The target is a NUDIX hydrolase, or possibly one domain of it, from a Nitrososphaerota archaeon. The site is a stretch of β-sheet with aromatic and aliphatic side chains, bordered by loops and helices.

Target sequence: MSVRFARFGAEKIVYPTPEAGLCVGSFLIIEKKGRILFGKAVKPEFAKGKWLLPASHLKYGEHPDDAAIRILKEQLGAEAQNIKYRGLWSFAVLHWDLCFVYDVKLRNEPKVIGEAEASRYPSDYFYSSQLFSNLEYLQPEKVKNEIGRGHDEVLLAAGVLKS

The starting design is a 79-residue minibinder: GKEFRERFFKDSPLGPMSPEFLEKVFRAAGPEEVKVEKIGNSLKVTMDSDGVDEDVKLVEAIQQVLKEQAEKEAKEKNQ

Predicted structure:
Amino acid sequence: MSVRFARFGAEKIVYPTPEAGLCVGSFLIIEKKGRILFGKAVKPEFAKGKWLLPASHLKYGEHPDDAAIRILKEQLGAEAQNIKYRGLWSFAVLHWDLCFVYDVKLRNEPKVIGEAEASRYPSDYFYSSQLFSNLEYLQPEKVKNEIGRGHDEVLLAAGVLKS
Amino acid sequence: GKEFRERFFKDSPLGPMSPEFLEKVFRAAGPEEVKVEKIGNSLKVTMDSDGVDEDVKLVEAIQQVLKEQAEKEAKEKNQ
């Protein structure tokens, strides 16, 4: 496998190694009273203990809007009151990532999704599904060095963090 | 456009996803005025967004460019 692809309606593509691939994902900025919702990672293992945005790679053929809704359900047990597309950004931290970023207002309080409940959702180890031990609304500047998976760079690009 | 992309990949070596290669792919697939900045180990790309569906088209164009590159590389290895 040499290149990783995702889009709605696309043919099934055999994925390359992560080091050679392009990853496409949806990322949620959920603001409340000047703070951003983060989850402290239990999974993926390489990000364990770091603060992460609710986010996921797109599944095969999945539109980034639909991924945003799926992230809310699977990672937060939540529904959107409002979802607004913010923009597309590109990062090459471990491999090349293209990030569809959304501003979200929640209809209900987010909750920690337990491992038993999470196991009912299709898990794609290659796509590195996210599980959290706890959810917190945080000021990103105060936890800047504890944000994992390059999600601090998503926040920089979006203007939420200042350089 | 298409002519720039064909010329770009005809002359480009198949290699790892370097920042230089990624920038060339963005400029071939995206609007003519795309701002690209290197921030640490990342490329921040800034463009006027025409909404999510236009950005999906851009990502699909990038994926097609990369798919064609991967198919060329695989064909050369089998020769």

Every structure and outcome here is predicted, and none has been measured. Each trial makes substitutions in the incumbent, the best binder so far, and is compared with it.

## Trial 1: K44N and Q63E

Binder Lys44, on strand 3, packs against target Trp89 and Ala157, while Gln63 on helix 2 grazes target Ala6, Leu22 and Val24. With K44N and Q63E, the design is far less likely to bind, by the model, and has no reliable pose. Shortening residue 44 may cost packing, and Glu63 may bring charge too near nonpolar surface.

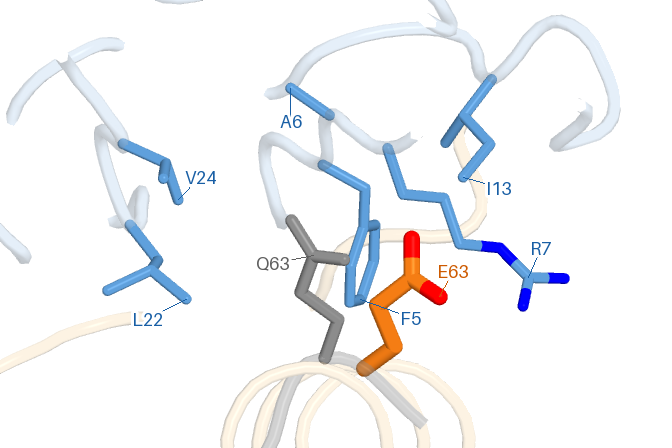
Q63E laid onto the earlier pose near target Ala6, Leu22 and Val24, with the old side chain gray, the new one orange and target residues blue. Dashes in these pictures mark polar contacts in a single prediction; the text follows the consensus of the predictions, so the two can differ.

## Trial 2: N41L and S42V

N41L changes a binder loop residue that brushes target Ala92 and Val93. S42V replaces a serine that packs against target Phe91 and hydrogen-bonds to Glu153. The predicted effect is strongly negative, with no dependable placement. Valine cannot make the serine's side-chain hydrogen bond, which may contribute.

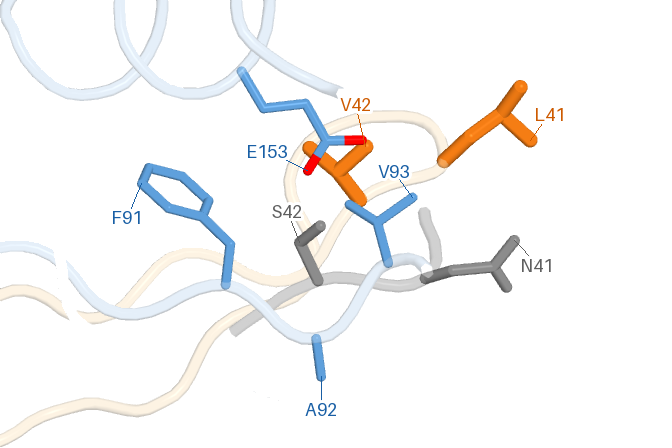
S42V and N41L laid onto the earlier pose by target Phe91, Ala92, Val93 and Glu153.

## Trial 3: V52K and Q63L

Binder Val52, on helix 2, sits against target His63, Pro64, Tyr85 and Phe100. V52K is paired with Q63L, at the lightly touching glutamine. The variant comes out far behind in the prediction and does not dock convincingly. A long, charged lysine plausibly fits poorly among those rings, though Leu63 may share the blame.

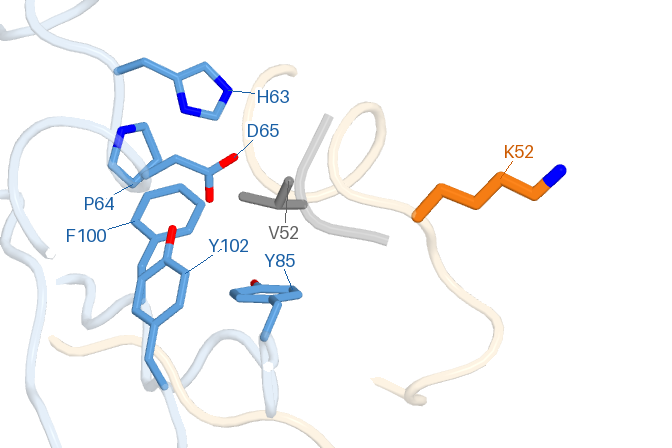
V52K laid onto the earlier pose among target His63, Pro64, Tyr85 and Phe100.

## Trial 4: V59I, E60S and I62E

These substitutions all lie on helix 2. Binder Val59 packs against target Val24, Leu88, Leu98 and Phe100, Ile62 meets Trp96, and Glu60 has no lasting contact. The modelled interface deteriorates sharply, leaving no trustworthy pose. Charge at position 62 or crowding at 59 could be responsible.

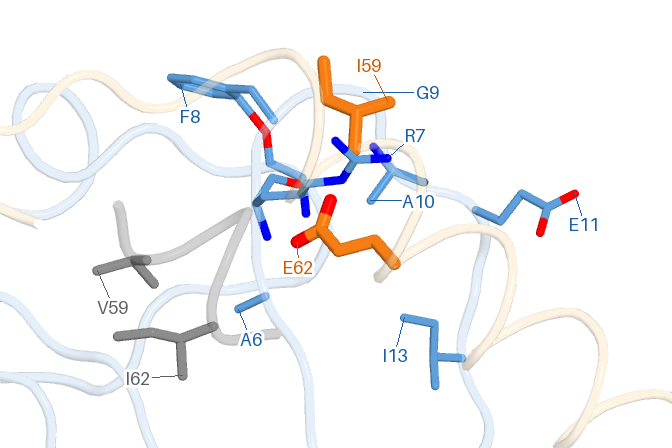
V59I and I62E laid onto the earlier pose, with target Ala6, Arg7, Phe8 and Ile13.

## Trial 5: L22Q and A70K

Binder Leu22, on helix 1, rests on target Trp96, while Ala70 makes no steady contact. With L22Q and A70K, the prediction is essentially unchanged, and the starting design remains the incumbent. The pose shifts, Gln22 leaves the tryptophan, and Lys70 grazes target Glu19. The leucine's contact therefore seems dispensable.

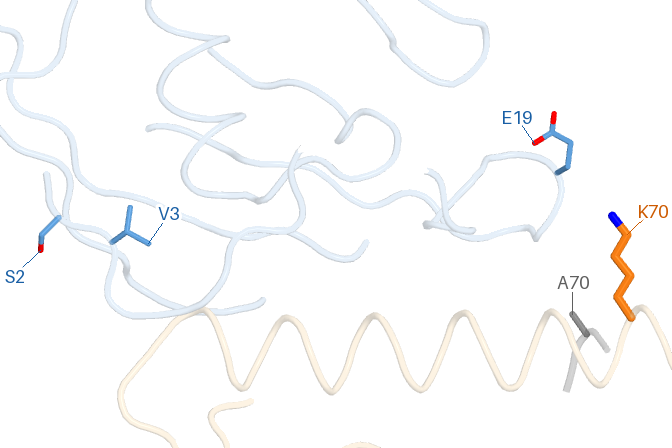
A70K with target Ser2, Val3 and Glu19.

## Trial 6: L22I, D53K and L58Q

Binder Leu22 touches target Trp96, Asp53 hydrogen-bonds to target His63, and Leu58 skims target Leu88. After L22I, D53K and L58Q, binding is much less likely, by the model, and no clear pose emerges. Since position 22 tolerated glutamine, suspicion falls more on the charge reversal at 53 or the polar residue at 58.

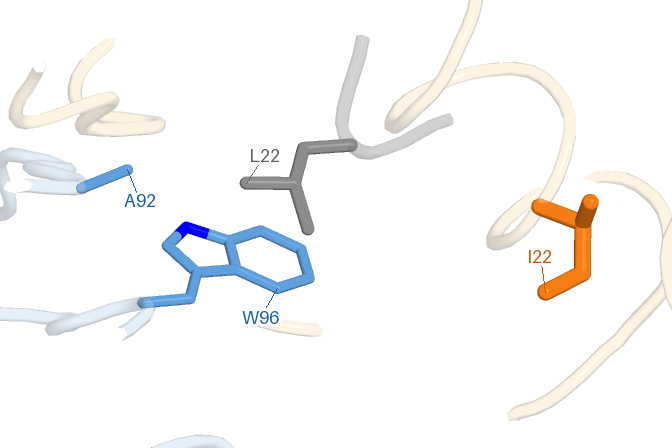
L22I laid onto the earlier pose beside target Ala92 and Trp96.

## Trial 7: R7Y and F21E

Neither binder Arg7, on strand 1, nor Phe21, on helix 1, holds a contact with the target. With R7Y and F21E, the design comes out ahead in the prediction and becomes the incumbent.

Tyr7 packs against target Leu88, Glu21 stays out of contact, and the pose shifts. Binder Phe9 now meets target Leu98, the Lys10 backbone hydrogen-bonds to target Ser90, and Pro13 covers target Trp96. Binder Met17 and Leu22 leave that tryptophan, and Ser42 loses its bond to target Glu153. The aromatic ring may help seat strand 1 on the sheet, but the two substitutions cannot be credited separately.

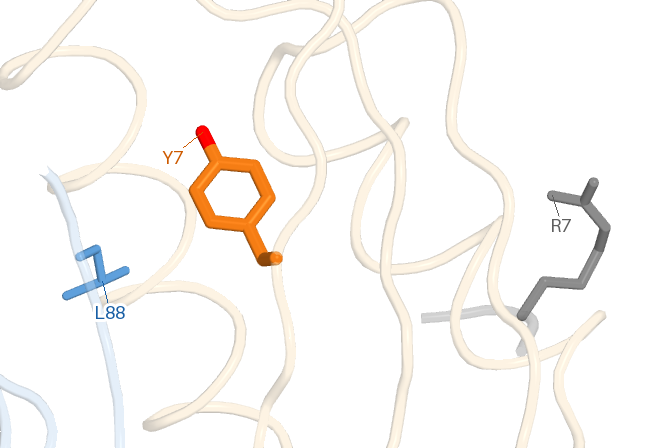
R7Y beside target Leu88, with the old binder laid onto the new pose.

## Trial 8: P31F, Q63I and K67R

Binder Gln63 now hydrogen-bonds to the backbone of target Ala6 and Phe8 and packs against Phe8 and Leu22. Binder Pro31 and Lys67 have no steady contacts. The predicted effect of P31F, Q63I and K67R is positive, and all three are carried forward.

Ile63 gives up the hydrogen bonds but still packs against target Leu22. Arg67 bonds to the backbone of target Arg4, while Phe31 stays clear of the interface. A nonpolar partner for the leucine and a new polar anchor could both help.

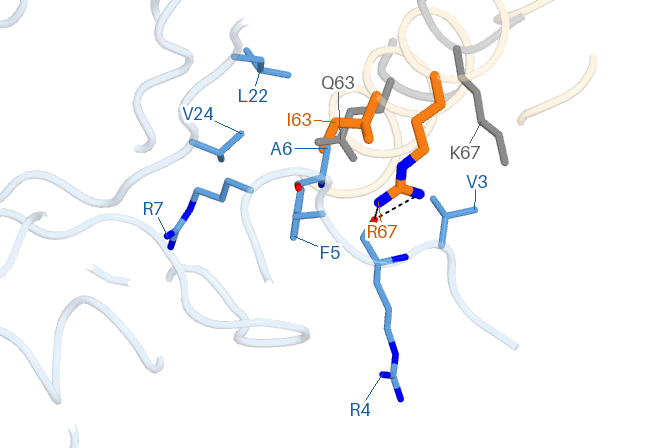
Q63I and K67R with target Arg4, Ala6, Leu22 and Val24.

## Trial 9: D55Q and E60T

Binder Asp55 hydrogen-bonds to target Tyr85 and packs against it and Leu88, while Glu60 now lies on target Phe5. With D55Q and E60T, the modelled interface deteriorates. Gln55 keeps those contacts and adds a bond to the Leu88 backbone, but Thr60 only grazes target Phe8. The pose shifts, bringing binder Val56 onto target His63 and taking Ile63 off target Leu22. The lost packing may outweigh the extra bond.

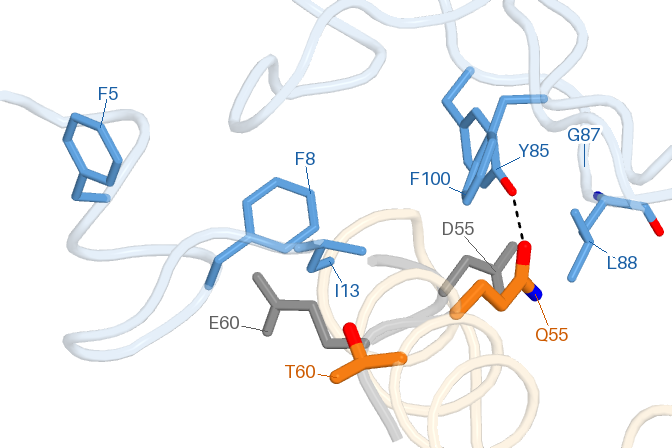
D55Q and E60T with target Phe5, Phe8, Tyr85 and Leu88.

## Trial 10: R5L and S12I

Binder Arg5 lightly touches target Tyr85, Arg86 and Gly87, and Ser12, in the loop after strand 1, packs against target Trp96. R5L with S12I is less likely to bind, by the model. The binder adopts a different pose, with neither new residue in steady contact. Added hydrophobicity seems of little use without a surface to rest on.

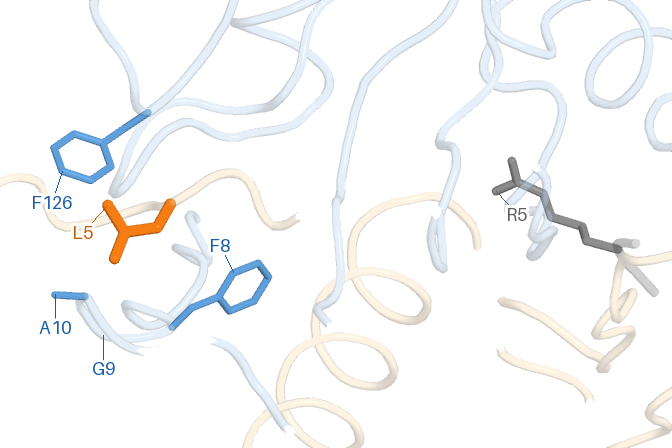
R5L with target Phe8, Gly9, Ala10 and Phe126, the old binder laid onto the new pose.

## Trial 11: S12M, V52A and I63Q

Binder Ser12 contacts target Trp96, Val52 contacts target His63, Tyr85 and Phe100, and Ile63 contacts target Leu22. The combination of S12M, V52A and I63Q falls behind in the prediction. Met12 keeps the tryptophan and Gln63 touches target Phe5 and Leu22, but Ala52 retains only Tyr85. Alanine probably underfills the valine's space.

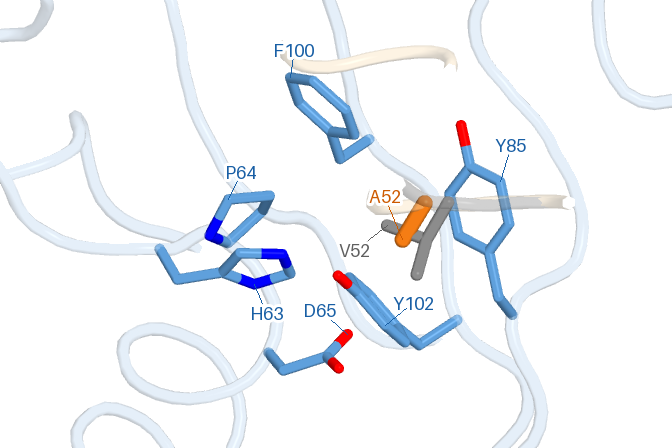
V52A among target His63, Pro64, Tyr85 and Phe100.

## Trial 12: V59I, E60I and L66E

Binder Val59 packs against target Phe5, Val24, Leu88, Leu98 and Phe100. Glu60 also touches target Phe5, and Leu66 meets target Leu22. For V59I, E60I and L66E, the predicted effect is strongly negative.

Ile59 keeps its partners except Phe5, Ile60 moves to target Phe8, and Glu66 merely brushes target Ala20. Replacing a packed leucine with a charge is a likely cost. Both V59I trials also put glutamate at a hydrophobic position, so isoleucine's own effect is unresolved.

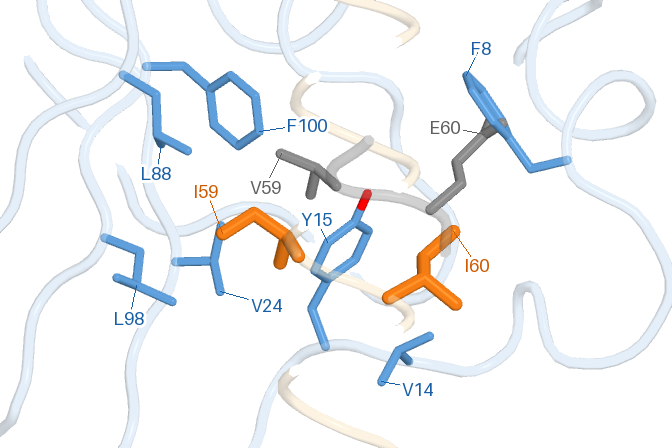
V59I and E60I with target Phe8, Val24, Leu88, Leu98 and Phe100.

## Trial 13: K10Y and V52M

Binder Lys10 skims target Ser90, Ala92 and Trp96, while Val52 sits against target His63, Tyr85 and Phe100. K10Y and V52M make binding less likely, by the model. Tyr10 forms a backbone bond to Ser90, and Met52 trades His63 for Pro64. Binder Glu60 gains target Val3, but Asp53 loses its bond to His63. The longer methionine may disturb this end of the helix.

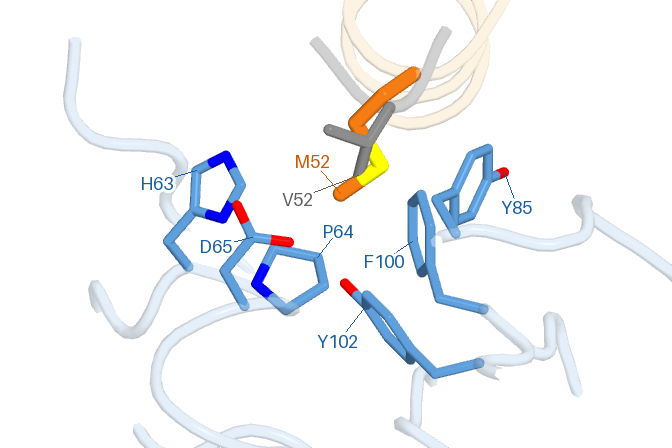
V52M with target His63, Pro64, Tyr85 and Phe100.

## Trial 14: F9W and L14F

Binder Phe9 packs against target Trp96 and Leu98, and Leu14 just reaches Trp96. F9W and L14F enlarge both side chains, and the modelled interface deteriorates badly. In a different pose, both new rings touch Trp96, but residue 9 loses Leu98. The extra bulk may prevent the earlier fit.

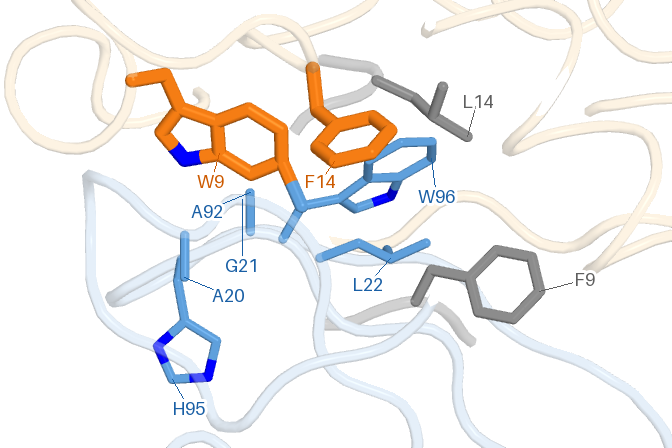
F9W and L14F by target Leu22, Ala92 and Trp96, the old binder laid onto the new pose.

## Trial 15: F9M and I63Q

F9M replaces the binder ring touching target Trp96 and Leu98, and I63Q changes the residue against target Leu22. The pair comes out far behind in the prediction. Gln63 keeps its partner, but Met9 loses Leu98. As the pose shifts, binder Ser12 and Pro13 also leave Trp96. Flexible methionine may hold this segment less well than a rigid ring, though Gln63 could contribute.

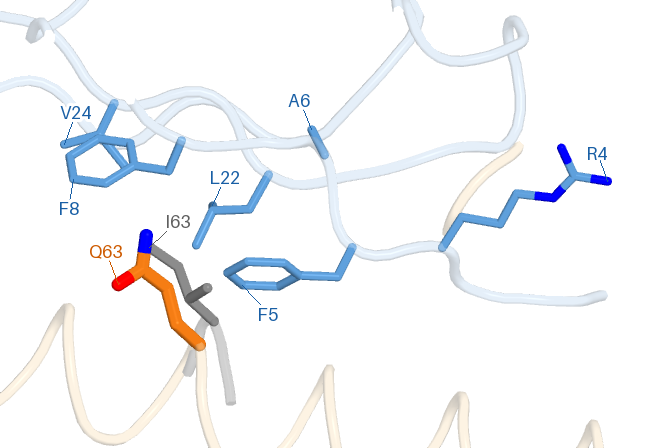
I63Q near target Phe5, Ala6, Leu22 and Val24.

## Trial 16: P13V, D53Y and E60S

Binder Pro13 lies on target Trp96, Asp53 bonds to target His63, and Glu60 packs against target Phe5. With P13V, D53Y and E60S, the design is far less likely to bind, by the model.

Val13 touches target Gly21 and Trp96, Tyr53 has no steady partner, and Ser60 only grazes target Val3 and Arg4. Binder Phe9 and Lys10 gain target Ser90 and Ala92, respectively, while Ser12 loses Trp96. The missing His63 bond and a less rigid loop are plausible costs.

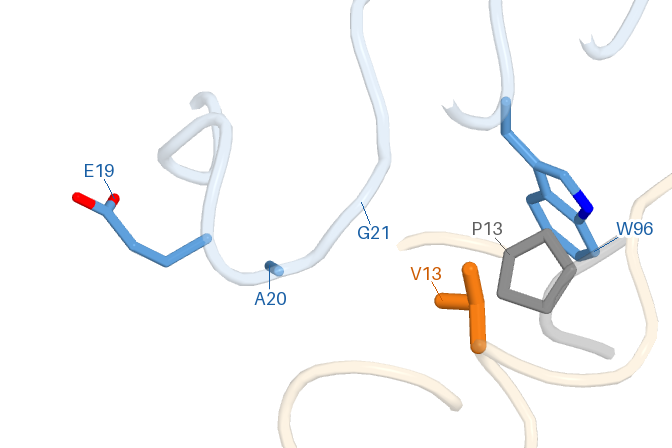
P13V beside target Ala20, Gly21 and Trp96.

## Trial 17: F8L and F9Y

Binder Phe8 brushes target Ser90, next to Phe9 on target Trp96 and Leu98. The predicted effect of F8L and F9Y is negative. Leu8 still brushes Ser90, but the pose shifts, Tyr9 loses Leu98, and binder Ser12 leaves Trp96. All replacements tried at position 9 lose Leu98, suggesting that phenylalanine's size and nonpolar tip suit this spot.

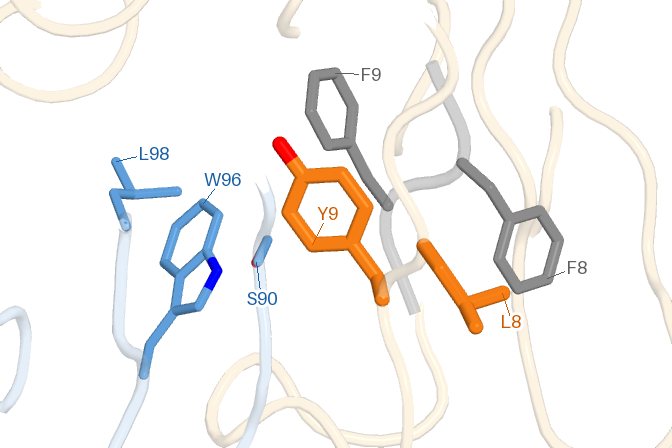
F9Y and F8L with target Ser90, Trp96 and Leu98.

## Trial 18: M17I and S49A

Binder Met17 and Ser49 sit in loops without steady target contacts. With M17I and S49A, the modelled interface improves, and the variant becomes the incumbent. Neither new residue holds a target contact either, so direct interactions do not explain the gain.

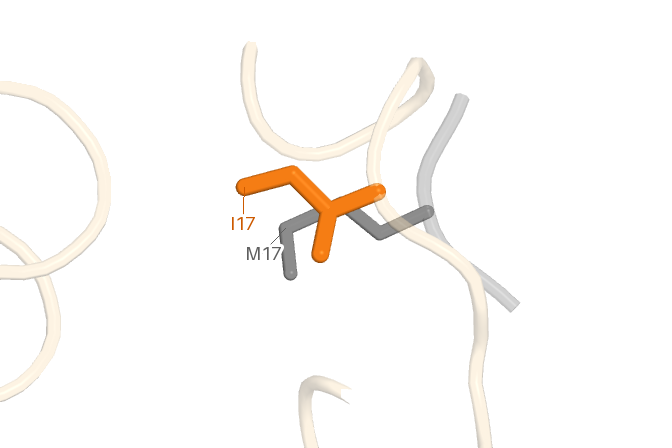
M17I, with no target residue near enough to draw.

## What the predictions favor

The best design overall comes from trial 18 and carries R7Y, M17I, F21E, P31F, S49A, Q63I and K67R. It is far ahead of the start in the prediction, with a confidently modelled interface.

Final sequence: GKEFREYFFKDSPLGPISPEELEKVFRAAGFEEVKVEKIGNSLKVTMDADGVDEDVKLVEAIIQVLREQAEKEAKEKNQ

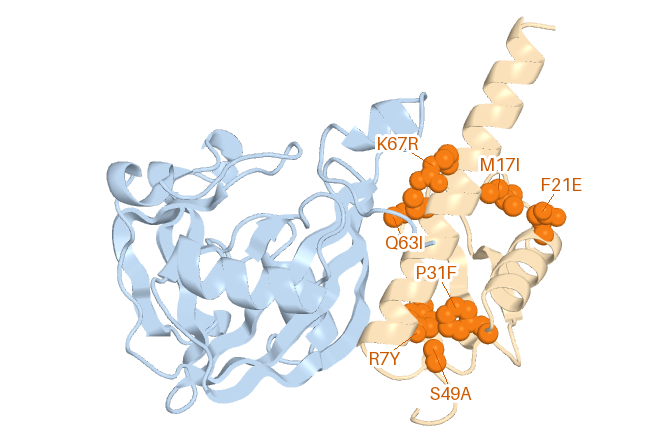
The final complex, with the target pale blue, the binder pale orange and side chains that differ from the start as orange spheres.

The predictions favor compact nonpolar side chains along binder helix 2. Val52 and Val56 cover target His63, Pro64 and Phe100, and Val59 sits among target Phe5, Val24, Leu88, Leu98 and Phe100. Binder Ile62 meets target Trp96 and Leu98, while Ile63 meets target Tyr15 and Leu22. Alongside them, binder Asp53 and Asp55 hydrogen-bond to target His63 and Tyr85, respectively.

On strand 1 and its loop, the model favors aromatic rings followed by small residues: binder Tyr7 on target Leu88, Phe9 across Trp96 and Leu98, and Ser12 and Pro13 against Trp96. Binder Lys10 adds backbone bonds to target Ser90 and Trp96 and a salt bridge to Glu153.

Because substitutions came in groups, the warnings are inferences. The predictions argue against charge at binder positions 52, 62 and 66, resizing Val52, replacing Phe9, and giving up the hydrogen bond from Asp53 to target His63.